# Nanobody design against a Corynebacterium EfeO-type cupredoxin-like protein

The target was the EfeO-type cupredoxin-like domain-containing protein from Corynebacterium.

Target sequence: MDKQIQNFTWALFGLAMAAVLTIAAQHVAPQLLMAEQQPAQVHQAQAGNTVQVRIEGLRFVPDVIEAAPGQQLDIELHNTGDMTHDLVLGSKRTALLHPGQRDHISVTVDRSMQGWCSLPGHRQQGMVLDIRMR

Starting nanobody, numbered sequentially along the chain: QVQLVETGGGLVQAGGSLRLSCATSGFTADDYVQGWYRQAPGKERELVASIFSDGYTDYADSVKGRFTISRDNAKNTISLEMNSLKPDDTAVYYCNITDLRNPSVSNWGQGTQVTVSS

Modelled complex:
Amino acid sequence: MDKQIQNFTWALFGLAMAAVLTIAAQHVAPQLLMAEQQPAQVHQAQAGNTVQVRIEGLRFVPDVIEAAPGQQLDIELHNTGDMTHDLVLGSKRTALLHPGQRDHISVTVDRSMQGWCSLPGHRQQGMVLDIRMR
Amino acid sequence: QVQLVETGGGLVQAGGSLRLSCATSGFTADDYVQGWYRQAPGKERELVASIFSDGYTDYADSVKGRFTISRDNAKNTISLEMNSLKPDDTAVYYCNITDLRNPSVSNWGQGTQVTVSS
């Protein structure tokens, strides 16, 4: 699934942006029921650093990682949700992660690629992690 | 060639109990998940409970504390014990088994109706 299409609906969200900016100027508690206004955040993977990814519901957070060509991308995956998940990425996969468990996965970035959770229906419901080679 | 046969559905009064069973044949995998799903009219099919090859169990929030999934490996059968049933539990219940190494191929039973009258 191309996450850029989701981000390109920005034009429709541009009309809502005036309301969001007004609320941000008056904002007192960012964790309330206000919908998360951020588009999917791009995480820049730093060489030598492990990228921390957590699972929340049917989402990886962050769900986009940028990495340089040839970079060894090290990910520590932490299931902070209440259901079992995993991550398949390229030829690699984590163990099944029951709630609270962690695993790590390392890949060499030689192309942009997409990872996903292998549990029934989760990929189709958008449980994906995009690796963008830049 | 994988076959899944659900039994145990029926009509029950609210507050009552039912036990569903699902017998599996023709399935071989080391790393798999079995589960019960349900679909009420006009709604999406939803996970109710899962049991993994390592024995770990997951439950939907709506059934925690009321439903119990179990597996009998000698009989190749999973069961769902449903207690304190509510009208909202009315649905067709489906058994699933999925090889986690080939998860795009899911195996479903034909379903068994559970109706909870108020």
């Amino acid at each position: 699934m191309d996450k850029q299409i989701q981000n390109f609906t920005w034009a429709l969200f541009g009309l809502a942006m005036a309301a969001v900016l007004t609320i941000a100027a008056q904002h007192v508690a960012p964790q309330l029921l206000m919908a998360e206004q951020q588009p999917a955040q791009v995480h820049q993977a730093q060489a030598g650093n492990t990228v921390q990814v957590r699972i929340e519901g049917l989402r990886f957070v962050p769900d986009v990682i940028e990495a340089a060509p040839g970079q060894q991308l090290d990910i520590e995956l932490h299931n902070t949700g209440d259901m079992t998940h995993d991550l398949v990425l390229g030829s690699k996969r984590t163990a099944l992660l029951h709630p609270g468990q962690r695993d790590h996965i390392s890949v060499t970035v030689d192309r942009s690629m997409q990872g996903w959770c292998s549990l029934p229906g989760h990929r189709q419901q958008g449980m994906v992690l995009d690796i963008r080679m830049r | 060639q994988v076959q899944l046969v659900e039994t145990g559905g029926g009509l029950v009064q609210a507050g009552g109990s039912l036990r569903l069973s699902c017998a599996t044949s023709g399935f071989t995998a080391d790393d798999y998940v079995q589960g019960w799903y349900r679909q009420a009219p006009g709604k999406e099919r939803e996970l109710v409970a899962s049991i993994f090859s390592d024995g770990y169990t997951d439950y939907a929030d709506s059934v925690k504390g009321r439903f119990t999934i179990s597996r009998d490996n000698a009989k190749n059968t999973i069961s769902l014990e449903m207690n304190s049933l509510k009208p909202d539990d009315t649905a067709v219940y489906y058994c699933n088994i999925t090889d986690l190494r080939n998860p795009s191929v899911s195996n479903w039973g034909q379903g068994t109706q559970v109706t909870v009258s108020s």

All structures and binding effects described here were computed, and none was tested experimentally.

## 1. D58→F and T98→L

With D58→F and T98→L, predicted binding was much weaker than for the starting design, the first parent. Binder D58 in CDR2 had contacted target M83 and hydrogen-bonded to the side chain and backbone of T84, while binder T98 in CDR3 lay against target P120. The candidate could not be placed reliably, perhaps because phenylalanine cannot form those bonds or leucine crowded the proline.

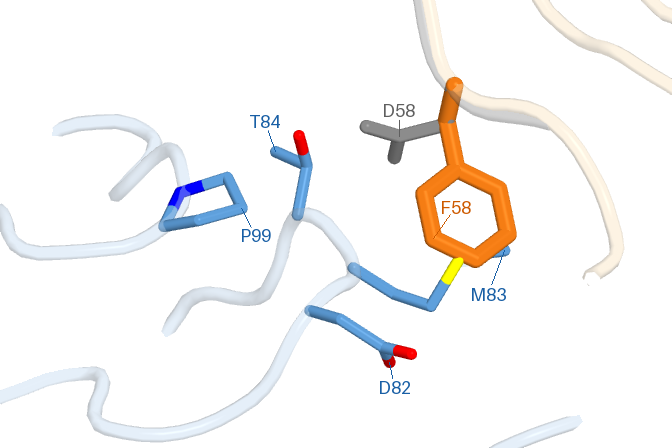
D58→F overlaid on the parent's pose near target M83 and T84, with the old side chain gray, the new one orange and target residues blue. In every panel, a dashed line is a polar contact in that particular model; the discussion ignores those that don't recur across predictions.

## 2. F52→V and P103→F

Combining F52→V and P103→F was predicted to diminish binding sharply. The binder's F52 ring in CDR2 had nestled among target T84, L96, H98 and L119, and its CDR3 residue P103 met target S118. Valine probably filled too little of the ring's space, but no dependable complex emerged to show this.

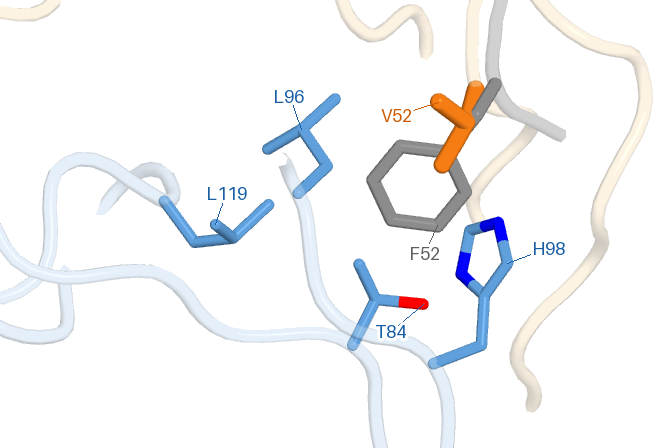
F52→V among target T84, L96, H98 and L119.

## 3. V33→R and T98→V

The candidate with V33→R and T98→V was expected to be a far weaker binder. Binder V33 in CDR1 and T98 had both rested against target P120. A long, charged arginine may suit that nonpolar ring poorly, although the new arrangement was too uncertain to interpret.

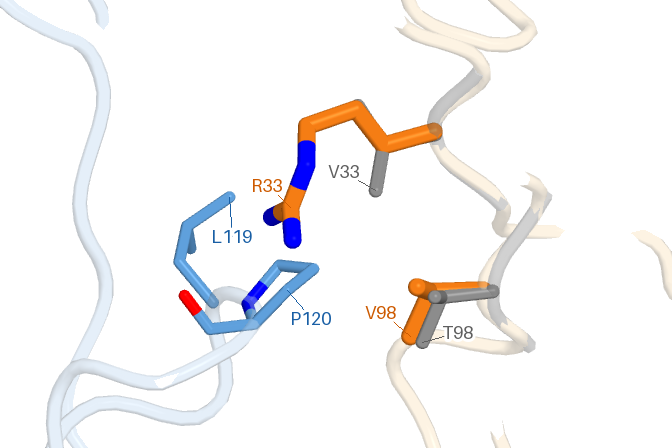
V33→R and T98→V overlaid on the parent's pose beside target L119 and P120.

## 4. D54→F and Y59→G

The CDR2 replacements D54→F and Y59→G were predicted to be strongly deleterious. Binder D54 had hydrogen-bonded to target H98, whereas binder Y59 only grazed target M83. Phenylalanine cannot keep that bond and glycine may have loosened the backbone; either could explain why no convincing placement was found.

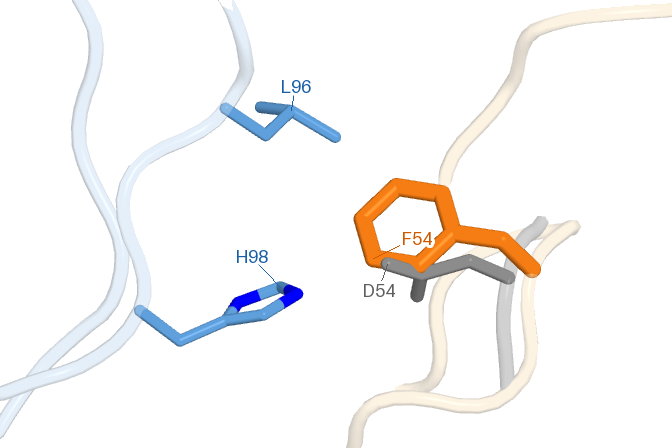
D54→F overlaid on the parent's pose near target L96 and H98.

## 5. D58→E and L100→M

Together, D58→E and L100→M were predicted to boost binding, and this candidate became the parent. Binder E58 preserved the contact with target M83 and the hydrogen bonds to T84. In CDR3, M100 kept a backbone hydrogen bond to target R93 and contacts with L96 and L119, and also reached S118. An unfavorable approach between binder R101 and target R93, both positive, disappeared. The longer, more flexible side chains may have improved the fit while conserving its chemistry, though neither was tried alone.

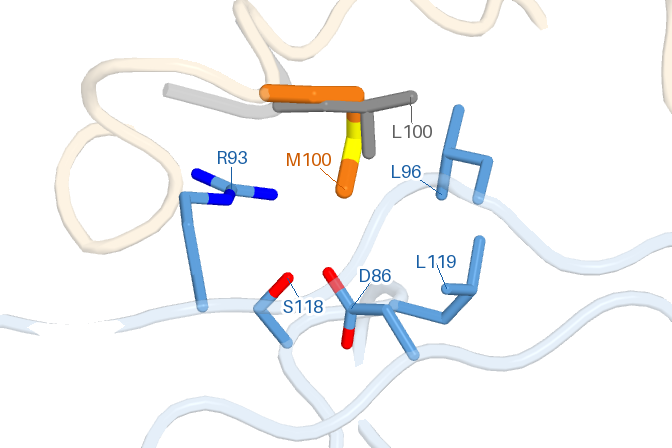
L100→M near target R93, L96, S118 and L119, with the old binder overlaid on the new pose.

## 6. F52→Q and S106→T

After F52→Q and S106→T, the nanobody was predicted to bind much worse. Binder Q52 hydrogen-bonded to target T84 and H98 but gave up the ring's packing. The binder shifted, bringing its Y37, W108 and, marginally, CDR3 residue T106 against target P120. Meanwhile, its D54 lost the bond to target H98, its Y56 left target P99 and its M100 left target S118. The new contacts apparently could not compensate.

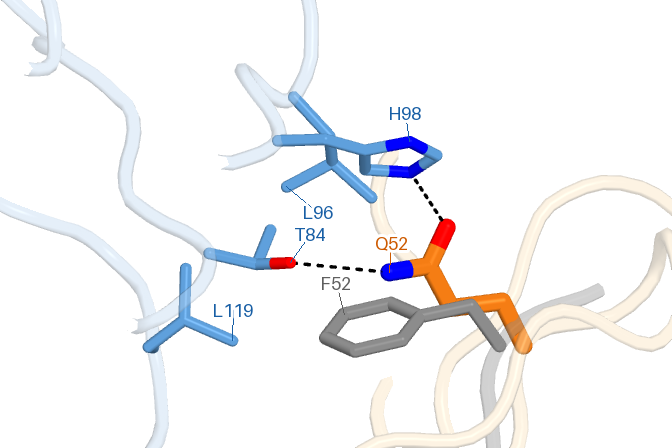
F52→Q among target T84, L96, H98 and L119.

## 7. N102→V and P103→E

The CDR3 pair N102→V and P103→E was predicted to be beneficial and was carried forward. Binder N102 had lacked a stable partner, whereas valine found a hydrophobic match in target V88. Binder E103 gave up proline's contact with target S118 and only brushed W116.

As the binder repositioned, its CDR1 residue D31 formed a salt bridge with target R93, and its S104 hydrogen-bonded to the target S118 backbone. Framework D61 also no longer sat close to the like-charged target D82. The benefit may therefore have been partly indirect.

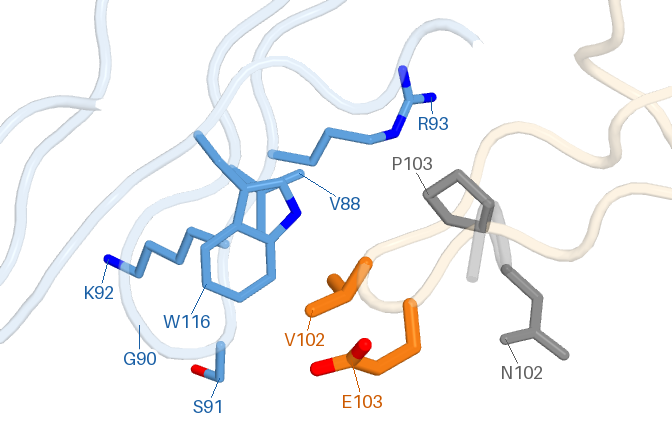
N102→V and P103→E near target V88, R93 and W116, with the old binder overlaid on the new pose.

## 8. M100→L and E103→P

Predicted binding was much weaker with the reversions M100→L and E103→P. Contact with target S118 passed from binder position 100 to P103. The binder lost its D31 salt bridge and S104 hydrogen bond, and its D61 again approached target D82. Keeping binder E58 and V102 thus seemed insufficient to hold the parent's arrangement.

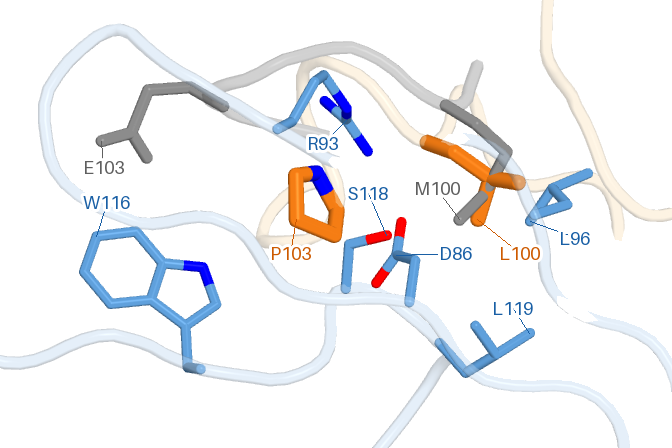
M100→L and E103→P near target L96, W116, S118 and L119.

## 9. D31→K and Y56→F

D31→K with Y56→F was expected to give a weaker binder. Binder K31 still touched target L96 but set a positive charge beside R93, plausibly turning attraction into repulsion. In CDR2, F56 retained tyrosine's contacts with target H98 and P99. Binder V102 gained a backbone hydrogen bond to target W116, but binder E58 lost its packing against target T84, and framework D61 neared target D82.

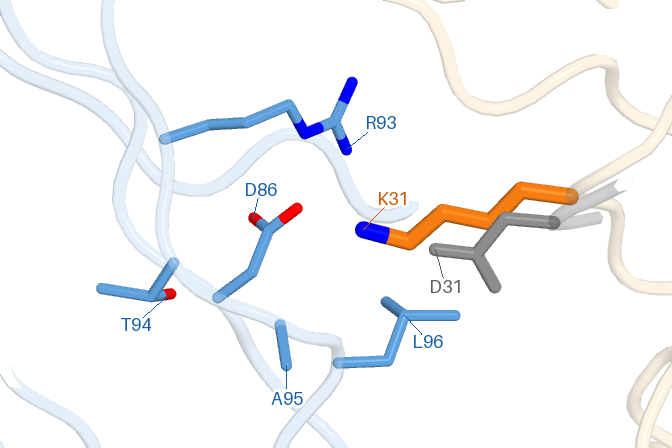
D31→K beside target R93 and L96.

## 10. S104→T and S106→R

In CDR3, S104→T and S106→R were predicted to diminish binding greatly. Despite retaining a hydroxyl, binder T104 lost the bond to the target S118 backbone, while binder R106, like serine, only skimmed target P120. The binder's D31 salt bridge also vanished, suggesting that the disturbance spread beyond the loop.

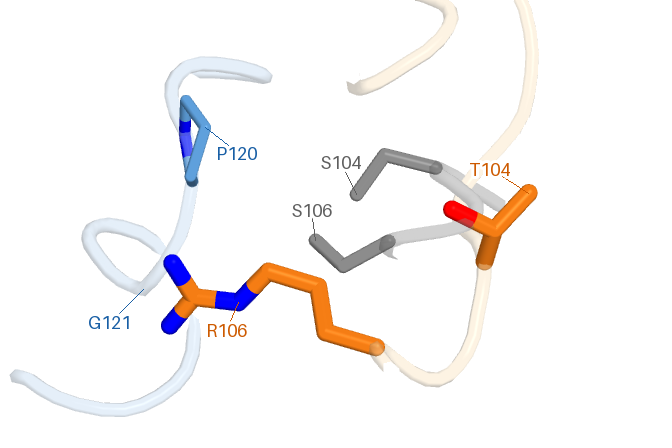
S104→T and S106→R near target P120 and G121, with the old binder overlaid on the new pose.

## 11. F52→S and M100→I

The candidate carrying F52→S and M100→I was predicted to bind far worse. Both original residues had contacted target L96 and L119. Small, polar serine and branched isoleucine probably covered these leucines poorly, though the model was too uncertain to confirm it.

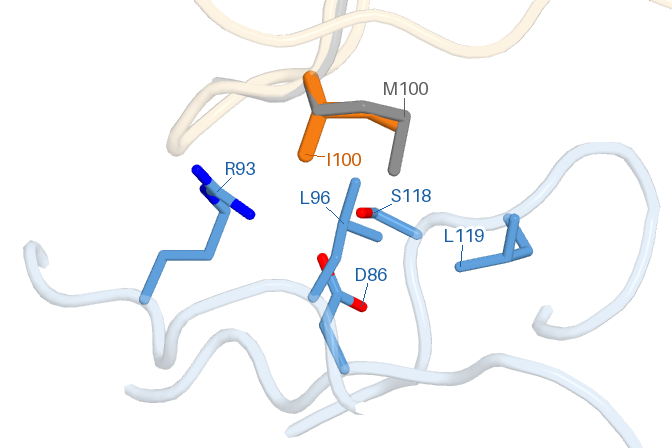
M100→I overlaid on the parent's pose near target R93, L96, S118 and L119.

## 12. V102→R and S104→D

Introducing V102→R and S104→D made predicted binding much weaker. Neither charged residue found a lasting partner, so the packing against target V88 and the bond to the S118 backbone were lost, along with the binder's D31 salt bridge. Arginine is a poor hydrophobic substitute, and aspartate lacks serine's hydroxyl, so both may have contributed.

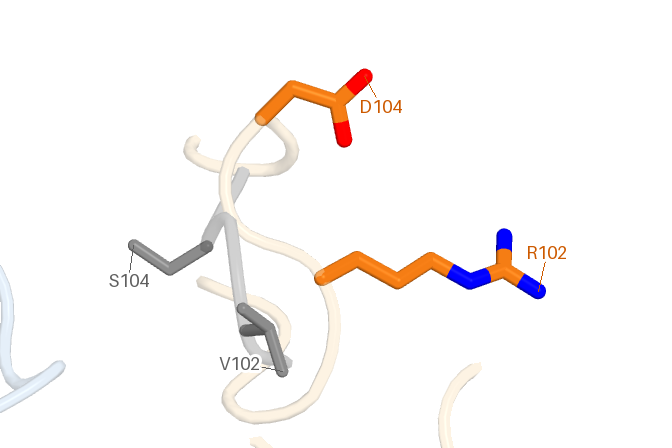
V102→R and S104→D, with the old binder overlaid on the new pose and no target residue near enough to draw.

## 13. Y56→W and E103→R

Y56→W and E103→R were jointly predicted to be deleterious. Binder W56 still lay against target H98 and P99. Binder R103 reached target S118, but the neighboring binder S104 lost its hydrogen bond there. As in candidate 8, that exchange may have been unfavorable.

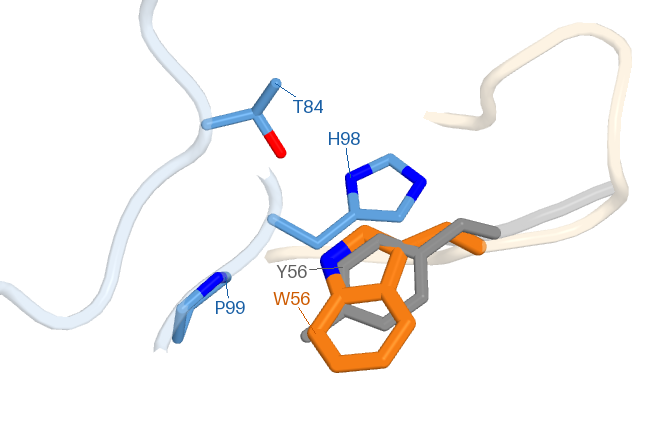
Y56→W beside target T84, H98 and P99.

## 14. F52→N and D54→N

A much weaker binder was expected from F52→N and D54→N. Both parent residues had contacted target H98, and the replacements removed an aromatic ring and a negative charge together. No trustworthy complex resulted, consistent with the other candidates lacking binder F52 also faring badly.

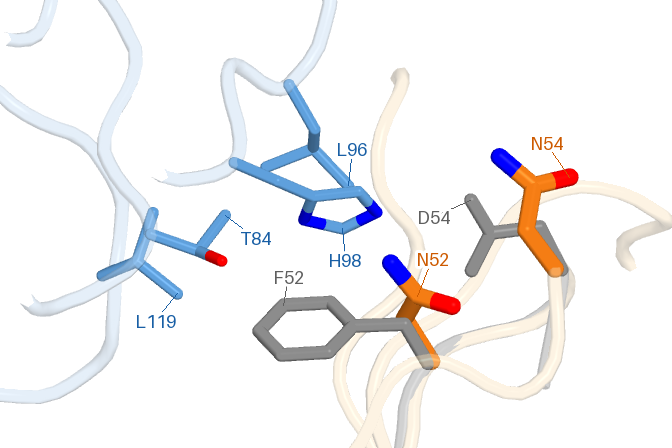
F52→N and D54→N overlaid on the parent's pose near target T84, L96, H98 and L119.

## 15. D54→N and Y56→L

With D54→N and Y56→L, the nanobody was predicted to bind much worse. Its position on the target was unresolved. Asparagine might bond less effectively to target H98, and leucine lacks the flat face that binder Y56 had presented to target H98 and P99.

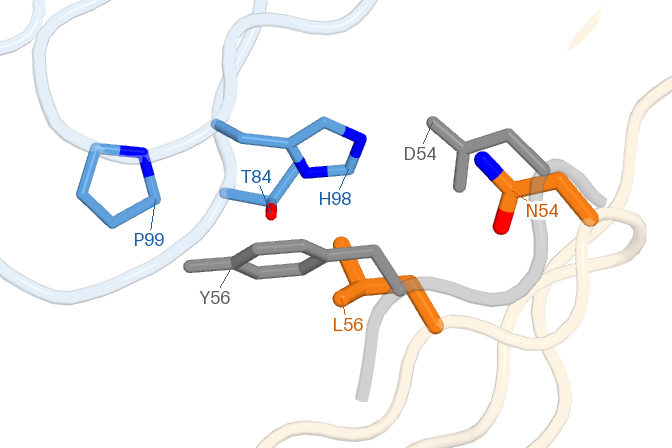
D54→N and Y56→L near target T84, H98 and P99.

## 16. Y56→F and R101→F

Predicted binding was weaker after Y56→F and R101→F. Binder F56 stayed against target H98 and P99. In CDR3, R101 had brushed target V88 and R93, and phenylalanine brushed only the latter. Binder S104 even gained a hydrogen bond to target S118, so the contacts did not readily explain the decline.

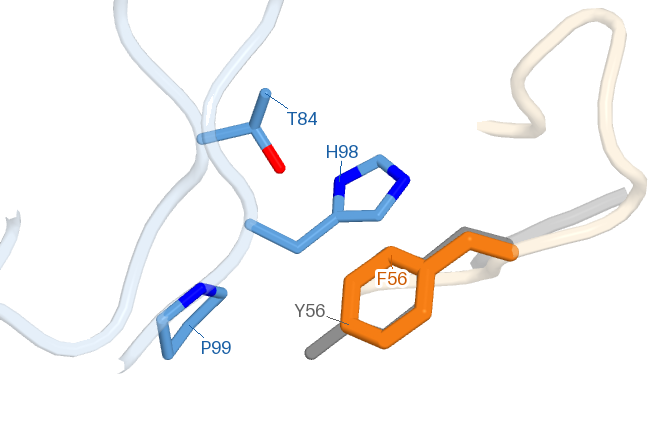
Y56→F beside target T84, H98 and P99.

## 17. E58→V and S106→I

E58→V with S106→I was predicted to be highly deleterious. Valine's side chain cannot reproduce the hydrogen bonds from binder E58 to target T84, whereas binder S106 had only grazed target P120. The lost bonds seemed the likelier cause, but the candidate gave no reliable structure.

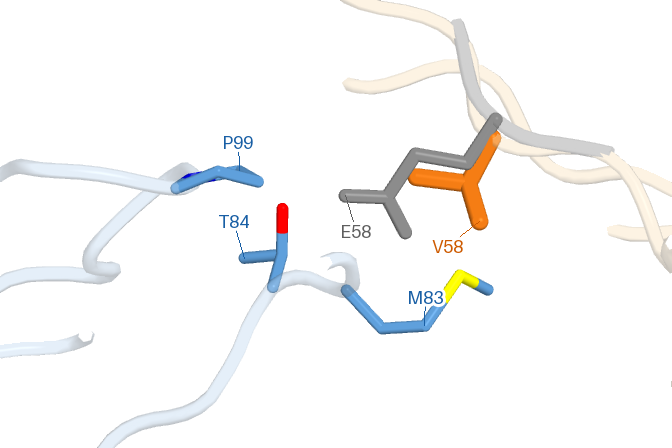
E58→V overlaid on the parent's pose near target M83, T84 and P99.

## 18. D31→G and Y56→R

The replacements D31→G and Y56→R were predicted to diminish binding severely. Glycine removed the carboxylate that had paired with target R93, and arginine replaced the ring against target H98 and P99. Either loss could account for the binder's uncertain placement.

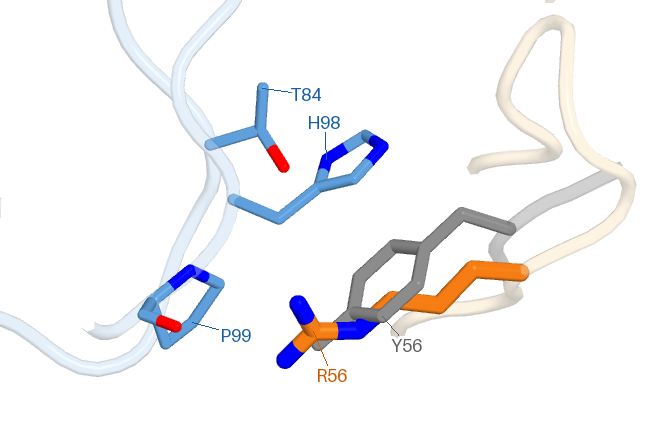
Y56→R overlaid on the parent's pose near target T84, H98 and P99.

## Final design and what the predictions favored

Candidate 7 was the best overall. It carried D58→E, L100→M, N102→V and P103→E, and was predicted to bind far better than the starting nanobody, with a confidently modeled interface.

Final sequence: QVQLVETGGGLVQAGGSLRLSCATSGFTADDYVQGWYRQAPGKERELVASIFSDGYTEYADSVKGRFTISRDNAKNTISLEMNSLKPDDTAVYYCNITDMRVESVSNWGQGTQVTVSS

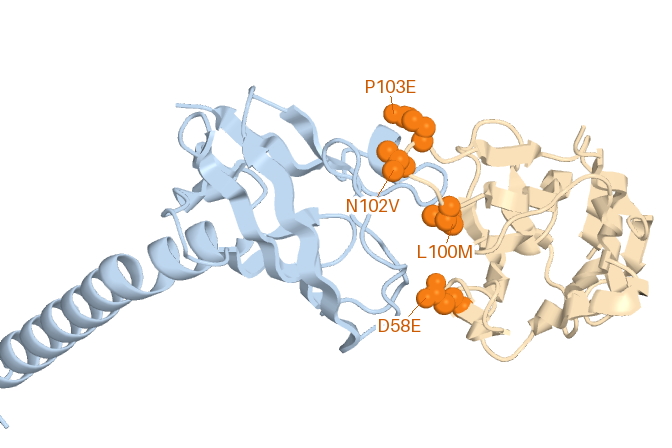
The final complex, with the target pale blue, the binder pale orange and side chains that differ from the start as orange spheres.

Because replacements came in pairs, preferences at single positions remained inferences. In CDR2, the predictions favored phenylalanine at 52 against target T84, L96, H98 and L119. Around it, they favored aspartate at 54 bonded to target H98, tyrosine at 56 over target H98 and P99, and a carboxylate at 58, glutamate in the best design, bonded to target T84.

In CDR3, they favored compact threonine at 98 beside target P120, flexible methionine at 100 across target L96, S118 and L119, and hydrophobic valine at 102 against target V88. Glutamate at 103 made little contact itself, but accompanied the arrangement in which binder S104 bonded to the target S118 backbone and binder D31 paired with target R93.

The predictions argued against removing the binder's rings at 52 or 56, giving up its acids at 31, 54 or 58, or replacing its serine at 104. Every candidate that introduced arginine or lysine was also predicted to bind worse, and added contacts did not appear to help when they displaced established ones.